A binder at this site had to cover a largely greasy helical surface while accommodating the polar groups within it and the charged side chains around its rim. The target was a TonB C-terminal domain-containing protein from a Nitrospirota bacterium, and the binder was a 68-residue helical minibinder. All structures and shifts in binding described here were computed, not measured.

Target sequence: MAYKSIALFTATIFISLSMITYSPAMADEEKEEHKSAGTLFFEAFQEQDEKAMKELIKTRANDFPPEVIEMVRYAMNPDVAPEEAKYIFSVAGLIAKMFGDETGDQRLLQAVSVNYGNFLKSRDTSILQPEVVDKTKKEITDLGTGNWRVNVFKMGPDGGLIVEIDVRESSGASSFETPKINLKESRKVVQIVKANLPKVKKGKITWSSMGVGLKTVFIE

Starting binder: MENKEEIKKILKKKAKELVKLFDKAIDEFFKLLKSNGSSKSAIILMSLIIKFYPGMRKFYRKVLKELS

Computed backbone of the complex, before any changes:
């Protein structure tokens, strides 16, 4: 919820720069007394009021770490567009930098920086080139002889590969027999991933059927 | 006759360049934060990031989509 307000600020600034000067009425009047520390910080930032920004961090210091953590959590969501996530990370980074400078506690900035590095790995298309991913998915499904479907193939928030394989029951076999994934099959899948994606340093490959976990293996 | 197509190609190229510039600005911002750069320098660079690139990039993407 709070992060849609930041995206709205971006759109408002863009409109003002591109088409018309935004009126003073752009302020959210219904939330004046209940504005979050992050909202107040951005209002001071828009006016380039560094003293107000520092004062907010000093007087409301306990409010900023939770808001920065929530901004990072939002930006790490794979459904958030990469450019929006990068924007949110930069906002979180500015708050965390000033928080560290004013309080002496650098742990928040370190956390934002580490998570930004992991975000970049999770979204790096040079590691997961579409044509290579498609080839890898096909090799995996061919190994499963038509009973496997790769439902997830992406970099996770920790920078590790996530692969989720749905195992379909054989239409001519017992409908209640649980499929098994033998060691040779799982090792071959790991080999396929490593051969096609040598830049992947770690990963988690999971087989499931009807939402029930069957097997998990790790890369590294 | 196909002046619209040429203008559309130019706008798409410019939009891609703006996205790359935005990405570079973000990377430089985090380099600054890691180097113990001053808060003042971070505020200035973030001011450029907030004011110019995310909104302009979203706007150019929408315009190019509507021109397609």
């Amino acid at each position: 919820m709070a992060y849609k307000s930041i995206a709205l600020f971006t759109a408002t600034i863009f409109i003002s720069l591109s088409m018309i000067t935004y009126s003073p009425a752009m302020a959210d009047e219904e939330k004046e007394e209940h504005k979050s520390a992050g909202t107040l910080f951005f209002e001071a930032f828009q006016e380039q009021d560094e003293k107000a920004m520092k004062e907010l961090i000093k007087t409301r210091a306990n409010d900023f770490p939770p808001e920065v953590i929530e901004m990072v959590r939002y930006a790490m969501n794979p459904d958030v567009a990469p450019e929006e996530a990068k924007y949110i990370f930069s906002v979180a980074g500015l708050i965390a930098k000033m928080f560290g400078d004013e309080t002496g506690d650098q742990r928040l900035l370190q956390a934002v920086s580490v998570n930004y590095g992991n975000f970049l790995k999770s979204r790096d298309t040079s590691i997961l080139q579409p044509e290579v991913v498609d080839k890898t998915k096909k090799e995996i499904t061919d190994l499963g002889t038509g009973n496997w479907r790769v439902n997830v193939f992406k970099m996770g928030p920790d920078g590790g590969l996530i692969v989720e394989i749905d195992v379909r029951e054989s239409s001519g076999a017992s409908s209640f027999e649980t499929p098994k994934i033998n060691l040779k099959e799982s090792r071959k899948v790991v080999q396929i991933v490593k051969a096609n994606l040598p830049k992947v340093k770690k990963g988690k490959i999971t087989w499931s059927s009807m939402g029930v976990g069957l097997k998990t293996v790790f890369i590294e | 006759m196909e002046n619209k197509e040429e203008i559309k190609k130019i706008l798409k190229k410019k939009a891609k360049e703006l996205v790359k510039l935005f990405d570079k600005a973000i990377d430089e911002f985090f380099k600054l934060l890691k180097s113990n750069g001053s808060s003042k320098s971070a505020i200035i660079l973030m001011s450029l990031i907030i004011k110019f690139y995310p909104g302009m990039r979203k706007f150019y993407r929408k315009v190019l989509k509507e021109l397609s």

Each step altered the best design so far, called the parent, and was judged against it.

Step 1 made the change M46F in the binder's second helix, where Met46 lay against target Phe45, Ser90, Val91 and Leu94. The variant was predicted to bind worse. It could not be placed reliably on the target, perhaps because a rigid ring fitted this arrangement less readily than flexible methionine.

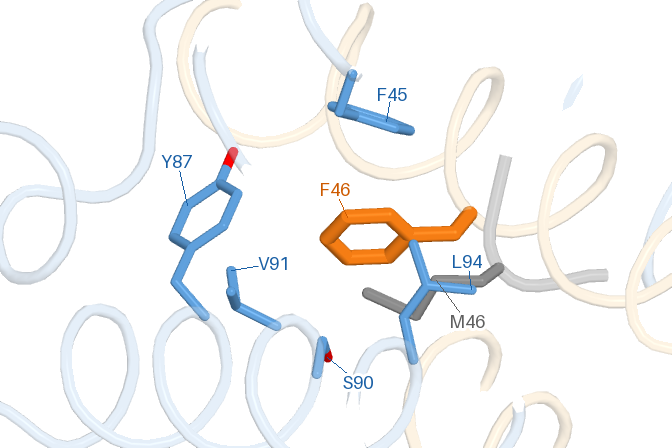
M46F, with the old side chain in gray, the new one in orange, and target Phe45, Tyr87, Ser90, Val91 and Leu94 in blue. Dashes in these pictures mark polar contacts in a single prediction; only those that persist from model to model count as bonds in the text.

Step 2, S39T, altered a second-helix serine that hydrogen-bonded to target Asp101. It came out behind in the prediction, with no dependable binding geometry. Threonine kept the hydroxyl, so its extra methyl group was the likely liability.

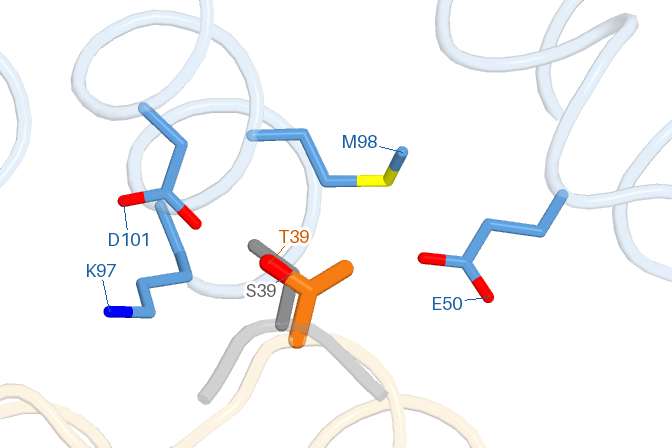
S39T near target Glu50, Lys97, Met98 and Asp101.

In step 3, K51M replaced a second-helix lysine that only grazed target Gln48. The change was expected to hurt. The modelled complex was uncertain, and so slight an original contact did not explain the loss.

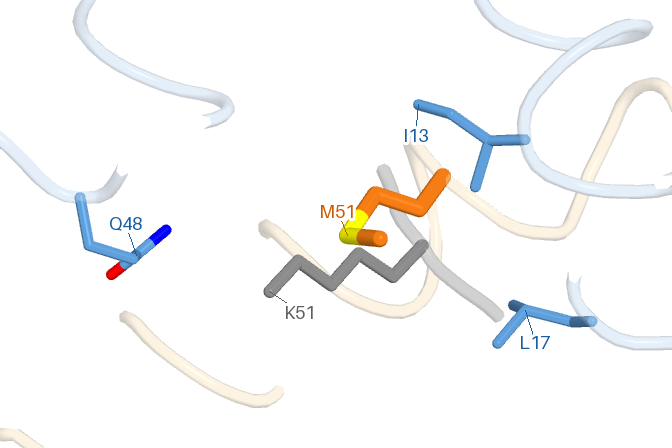
K51M, laid onto the parent's pose, with target Ile13, Leu17 and Gln48.

Step 4 returned to the serine bonded to target Asp101, this time with S39K. Predicted binding was far weaker, and no trustworthy placement emerged. Although lysine could in principle pair with aspartate, it was probably too long for this spot and may have been repelled by target Lys97.

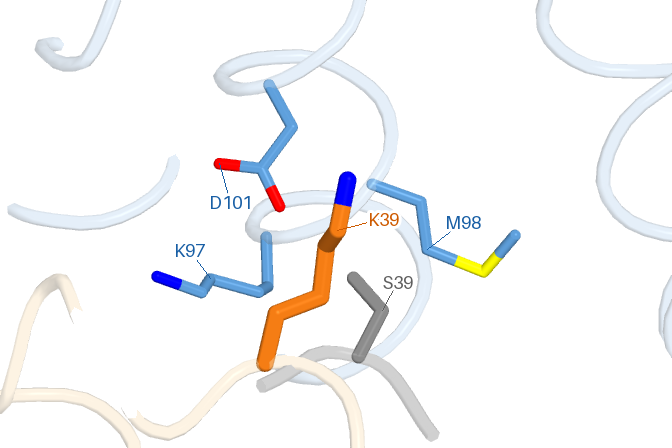
S39K beside target Lys97, Met98 and Asp101.

Step 5 introduced I50T in the second helix, where isoleucine rested on target Phe42, Phe45 and Tyr87. This design was predicted to bind far better and became the parent. Thr50 gave up target Phe42 but stayed against the other two rings and formed a hydrogen bond to Tyr87. Threonine plausibly suited this mixed patch by offering a methyl group for packing and a hydroxyl for the tyrosine.

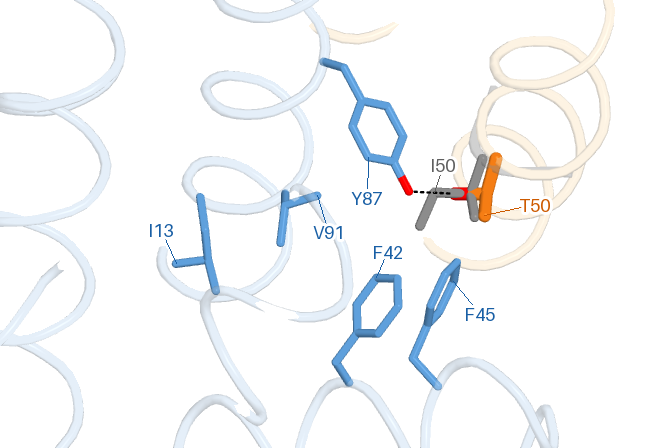
I50T among target Ile13, Phe42, Phe45, Tyr87 and Val91.

Step 6 combined K16R/M46F/P54K. Binder Lys16, in the first helix, and Pro54, in the second, had no steady target partners, while Met46 touched target Phe45, Tyr87, Ser90, Val91 and Leu94. The combination came out ahead in the prediction, and all three changes were carried forward. Binder Phe46 added target Phe42, Lys54 brushed target Ile20, and Arg16 remained unengaged. The binder shifted, gaining packing elsewhere while losing hydrogen bonds to target Tyr116 and Gln48. Removing a helical proline may have helped, but this step could not apportion the credit.

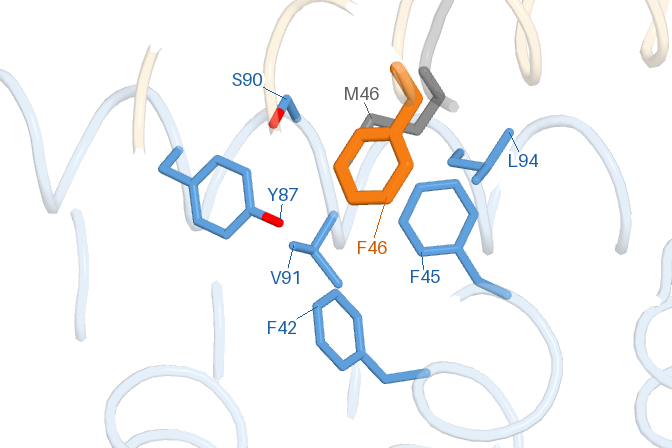
M46F, with the old binder laid onto the new pose, among target Phe42, Phe45, Tyr87 and Leu94.

Step 7, K8E, reversed a first-helix charge that had no lasting contact with the target. Predicted binding was essentially unchanged, and the parent was kept. Glu8 likewise found no partner, and the few contacts that came and went elsewhere apparently mattered little on balance.

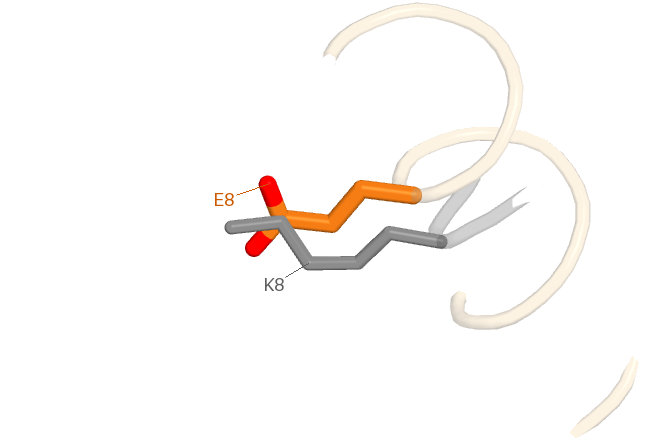
K8E, with the old binder laid onto the new pose and no target residue close enough to draw.

Step 8 made R57M at a second-helix arginine that also lacked a steady target contact. The variant was predicted to bind much more weakly. Met57 made no steady contact either, but the binder moved, with its Phe22 leaving target Glu83 and its Phe29 leaving target Gly93 and Leu94. Arginine may have supported the orientation indirectly, although its own contacts gave no explanation.

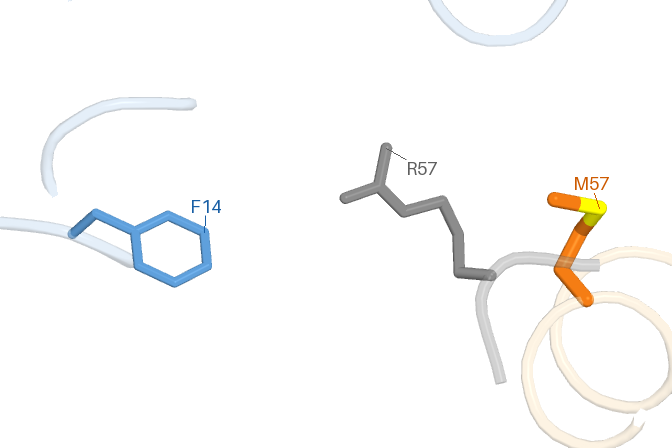
R57M near target Phe14.

In step 9, F46M restored methionine where the ring met target Phe42, Phe45, Tyr87, Ser90, Val91 and Leu94. The two designs came out about level in the prediction, so Phe46 stayed. The binder shifted, and Met46 retained all those partners except Phe42. Either hydrophobic residue seemed adequate in this background, suggesting that the gain in step 6 owed more to K16R, P54K or both.

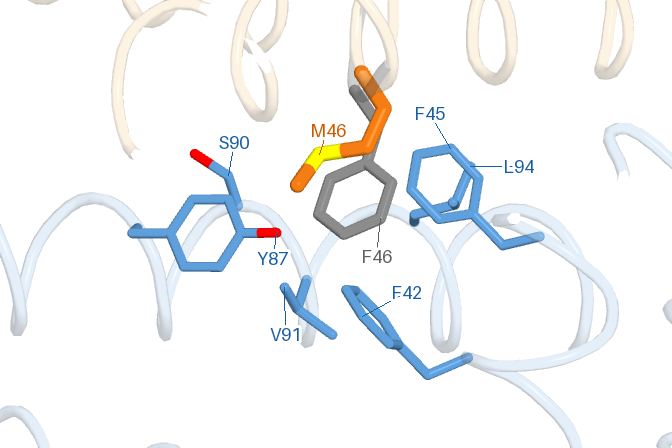
F46M among target Phe42, Phe45, Tyr87, Ser90, Val91 and Leu94.

Step 10, F46D, put aspartate into the same largely nonpolar pocket. It fell far behind in the prediction, and the binder had no well-defined position. Burying a carboxylate while removing a large packing surface was probably too costly.

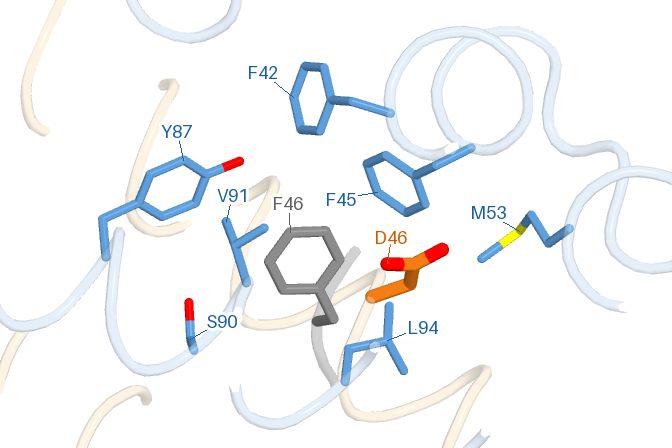
F46D, laid onto the parent's pose, with target Phe42, Phe45, Tyr87 and Leu94.

Step 11 combined F29L/I49K/R61Q. In the first helix, Phe29 covered target Ser90, Gly93 and Leu94; in the second, Ile49 touched target Tyr87 and Ser90, and Arg61 touched target Tyr22. The trio was expected to hurt badly and gave no reliable complex. A smaller side chain over the target glycine or a charge at a packed position could have been responsible, but no change was tested alone.

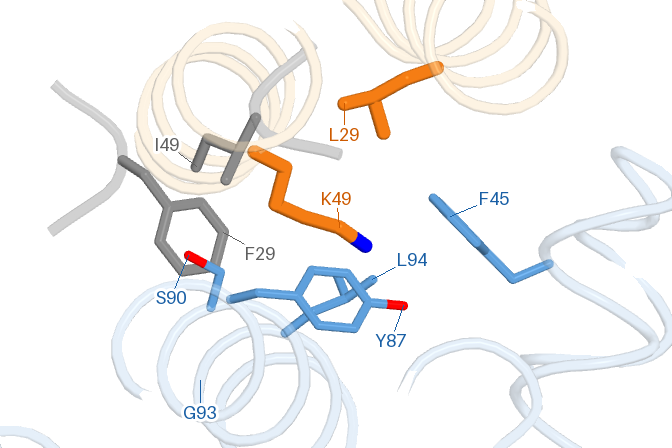
I49K and F29L with target Phe45, Tyr87, Ser90, Gly93 and Leu94.

Step 12 made D23W/F29W/S47V. First-helix Asp23 formed a salt bridge with target Lys86, Phe29 covered the patch around target Gly93, and second-helix Ser47 leaned on target Phe45. This design was predicted to bind far worse, and its contacts could not be assigned with confidence. Loss of the ion pair and crowding by two indole rings were plausible causes that could not be separated from each other or from the effect of valine.

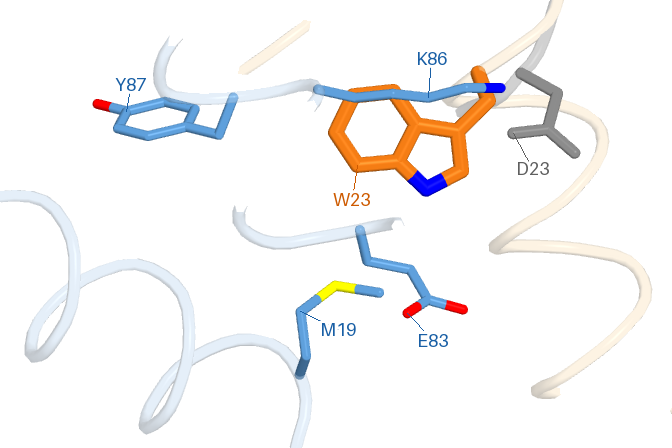
D23W near target Met19, Glu83, Lys86 and Tyr87.

Step 13, I49V, trimmed one carbon from the isoleucine against target Tyr87 and Ser90. It made little difference to predicted binding and was not adopted. Val49 kept only the tyrosine contact, implying that reaching the serine was dispensable here.

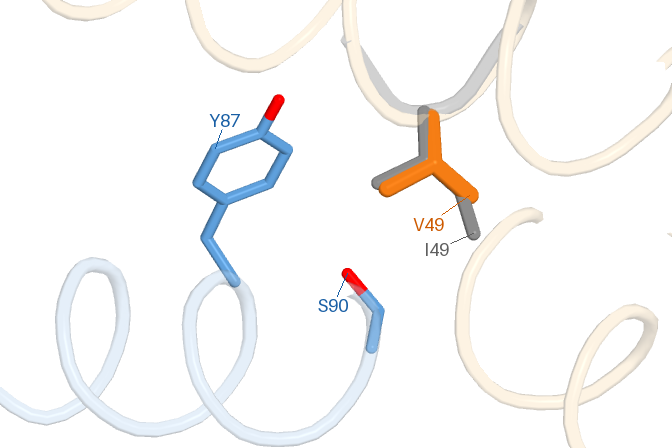
I49V beside target Tyr87 and Ser90.

In step 14, M56H replaced a second-helix methionine lying along target Glu83. The variant came out behind in the prediction. His56 still touched that glutamate, and the packing lost elsewhere had also vanished in neutral step 9, so the contacts left the result unexplained. A stiffer, more polar ring may simply have fitted less well.

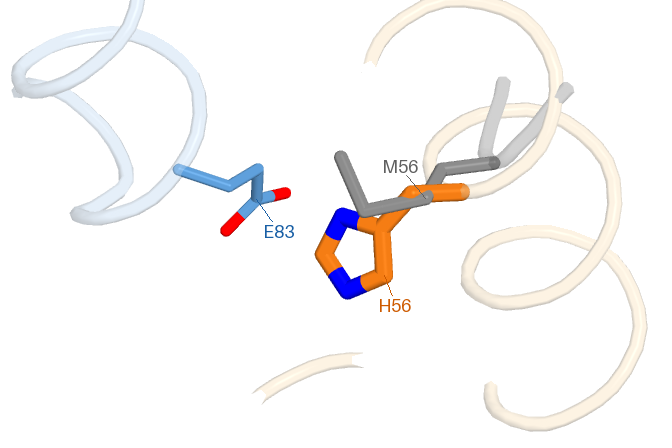
M56H next to target Glu83.

Step 15 made T50W at the threonine that touched target Phe45 and hydrogen-bonded to target Tyr87. The design was predicted to bind more weakly. Trp50 lay against target Lys86 and Tyr87 and bonded to Ser90 instead, while the binder shifted and its Phe22 lost its target contacts. The bulky indole probably forced a rearrangement that the new interactions did not repay.

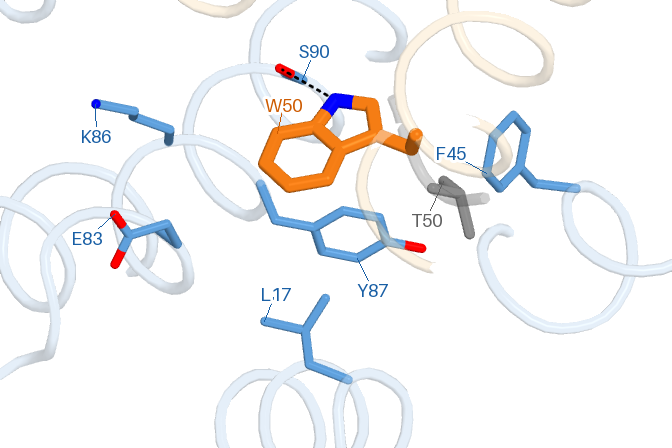
T50W among target Phe45, Lys86, Tyr87 and Ser90.

Step 16, F22M, replaced a first-helix ring that rested on target Glu83, Lys86 and Tyr87. The variant was predicted to bind more tightly and became the parent. Met22 touched only Glu83, which binder Val19 now reached as well. A flexible chain may have suited this charged rim better than a rigid ring, despite touching less of it.

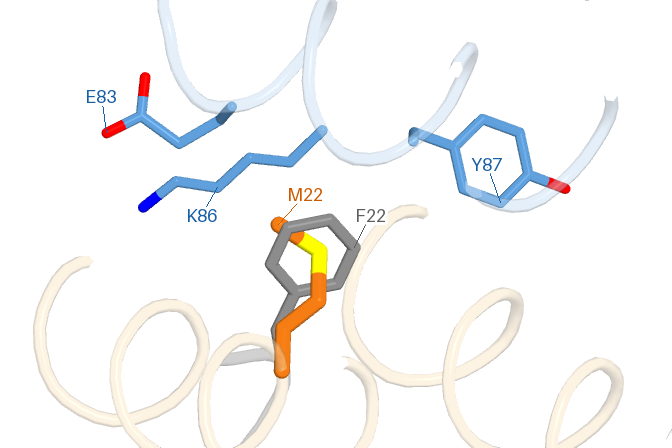
F22M beside target Glu83, Lys86 and Tyr87.

Step 17 applied S39T to this parent, in which the serine still hydrogen-bonded to target Asp101. The change was again expected to hurt. Thr39 kept the bond and touched target Met98, but binder Ile43 lost its contact with that methionine, and binder Met22 left target Glu83. The added methyl group may have displaced more useful packing, consistent with both earlier enlargements at this position.

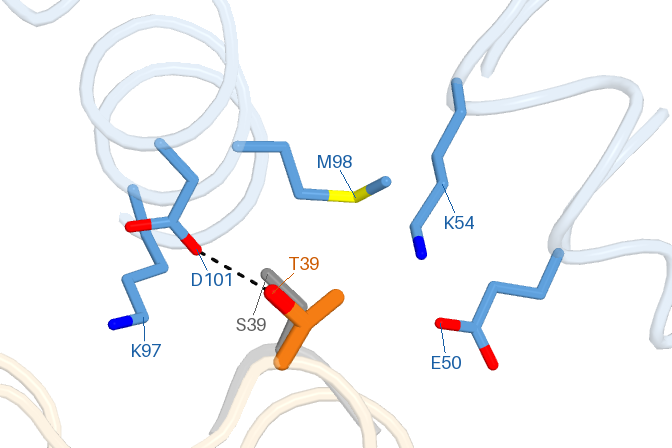
S39T near target Glu50, Lys54, Lys97, Met98 and Asp101.

The best design overall came from step 16 and carried K16R/F22M/M46F/I50T/P54K. It was predicted to bind far better than the starting binder, through a confidently modelled interface.

Final binder: MENKEEIKKILKKKARELVKLMDKAIDEFFKLLKSNGSSKSAIILFSLITKFYKGMRKFYRKVLKELS

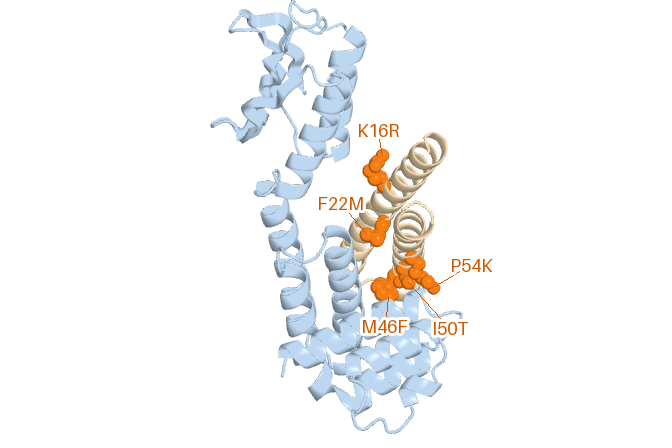
The final complex, with the target in pale blue, the binder in pale orange, and side chains that differ from the start as orange spheres.

The predictions favored a hydrophobic binding face with small polar side chains at particular spots. On the binder, Ile26, Phe29, Phe30, Leu33 and Ile43 supplied broad packing, although none was varied alone. Position 46 called for a sizeable nonpolar residue between target Phe45 and Leu94, with methionine serving in both backgrounds and phenylalanine only in the later one. Position 50 did best with threonine, hydrogen-bonded to target Tyr87, and position 39 with serine, bonded to target Asp101. Near target Glu83, methionine was preferred to the rings compared at binder positions 22 and 56, while position 49 accepted isoleucine or valine. Binder Asp23 and Lys40 formed salt bridges at the rim with target Lys86 and Glu50, respectively.

The predictions disfavored an acidic side chain at binder position 46, extra bulk at 39, tryptophan at 50, and both combinations that replaced Phe29. They also favored keeping binder Lys51 and especially Arg57 over methionine, even though these basic residues made little or no direct contact with the target when they were tested.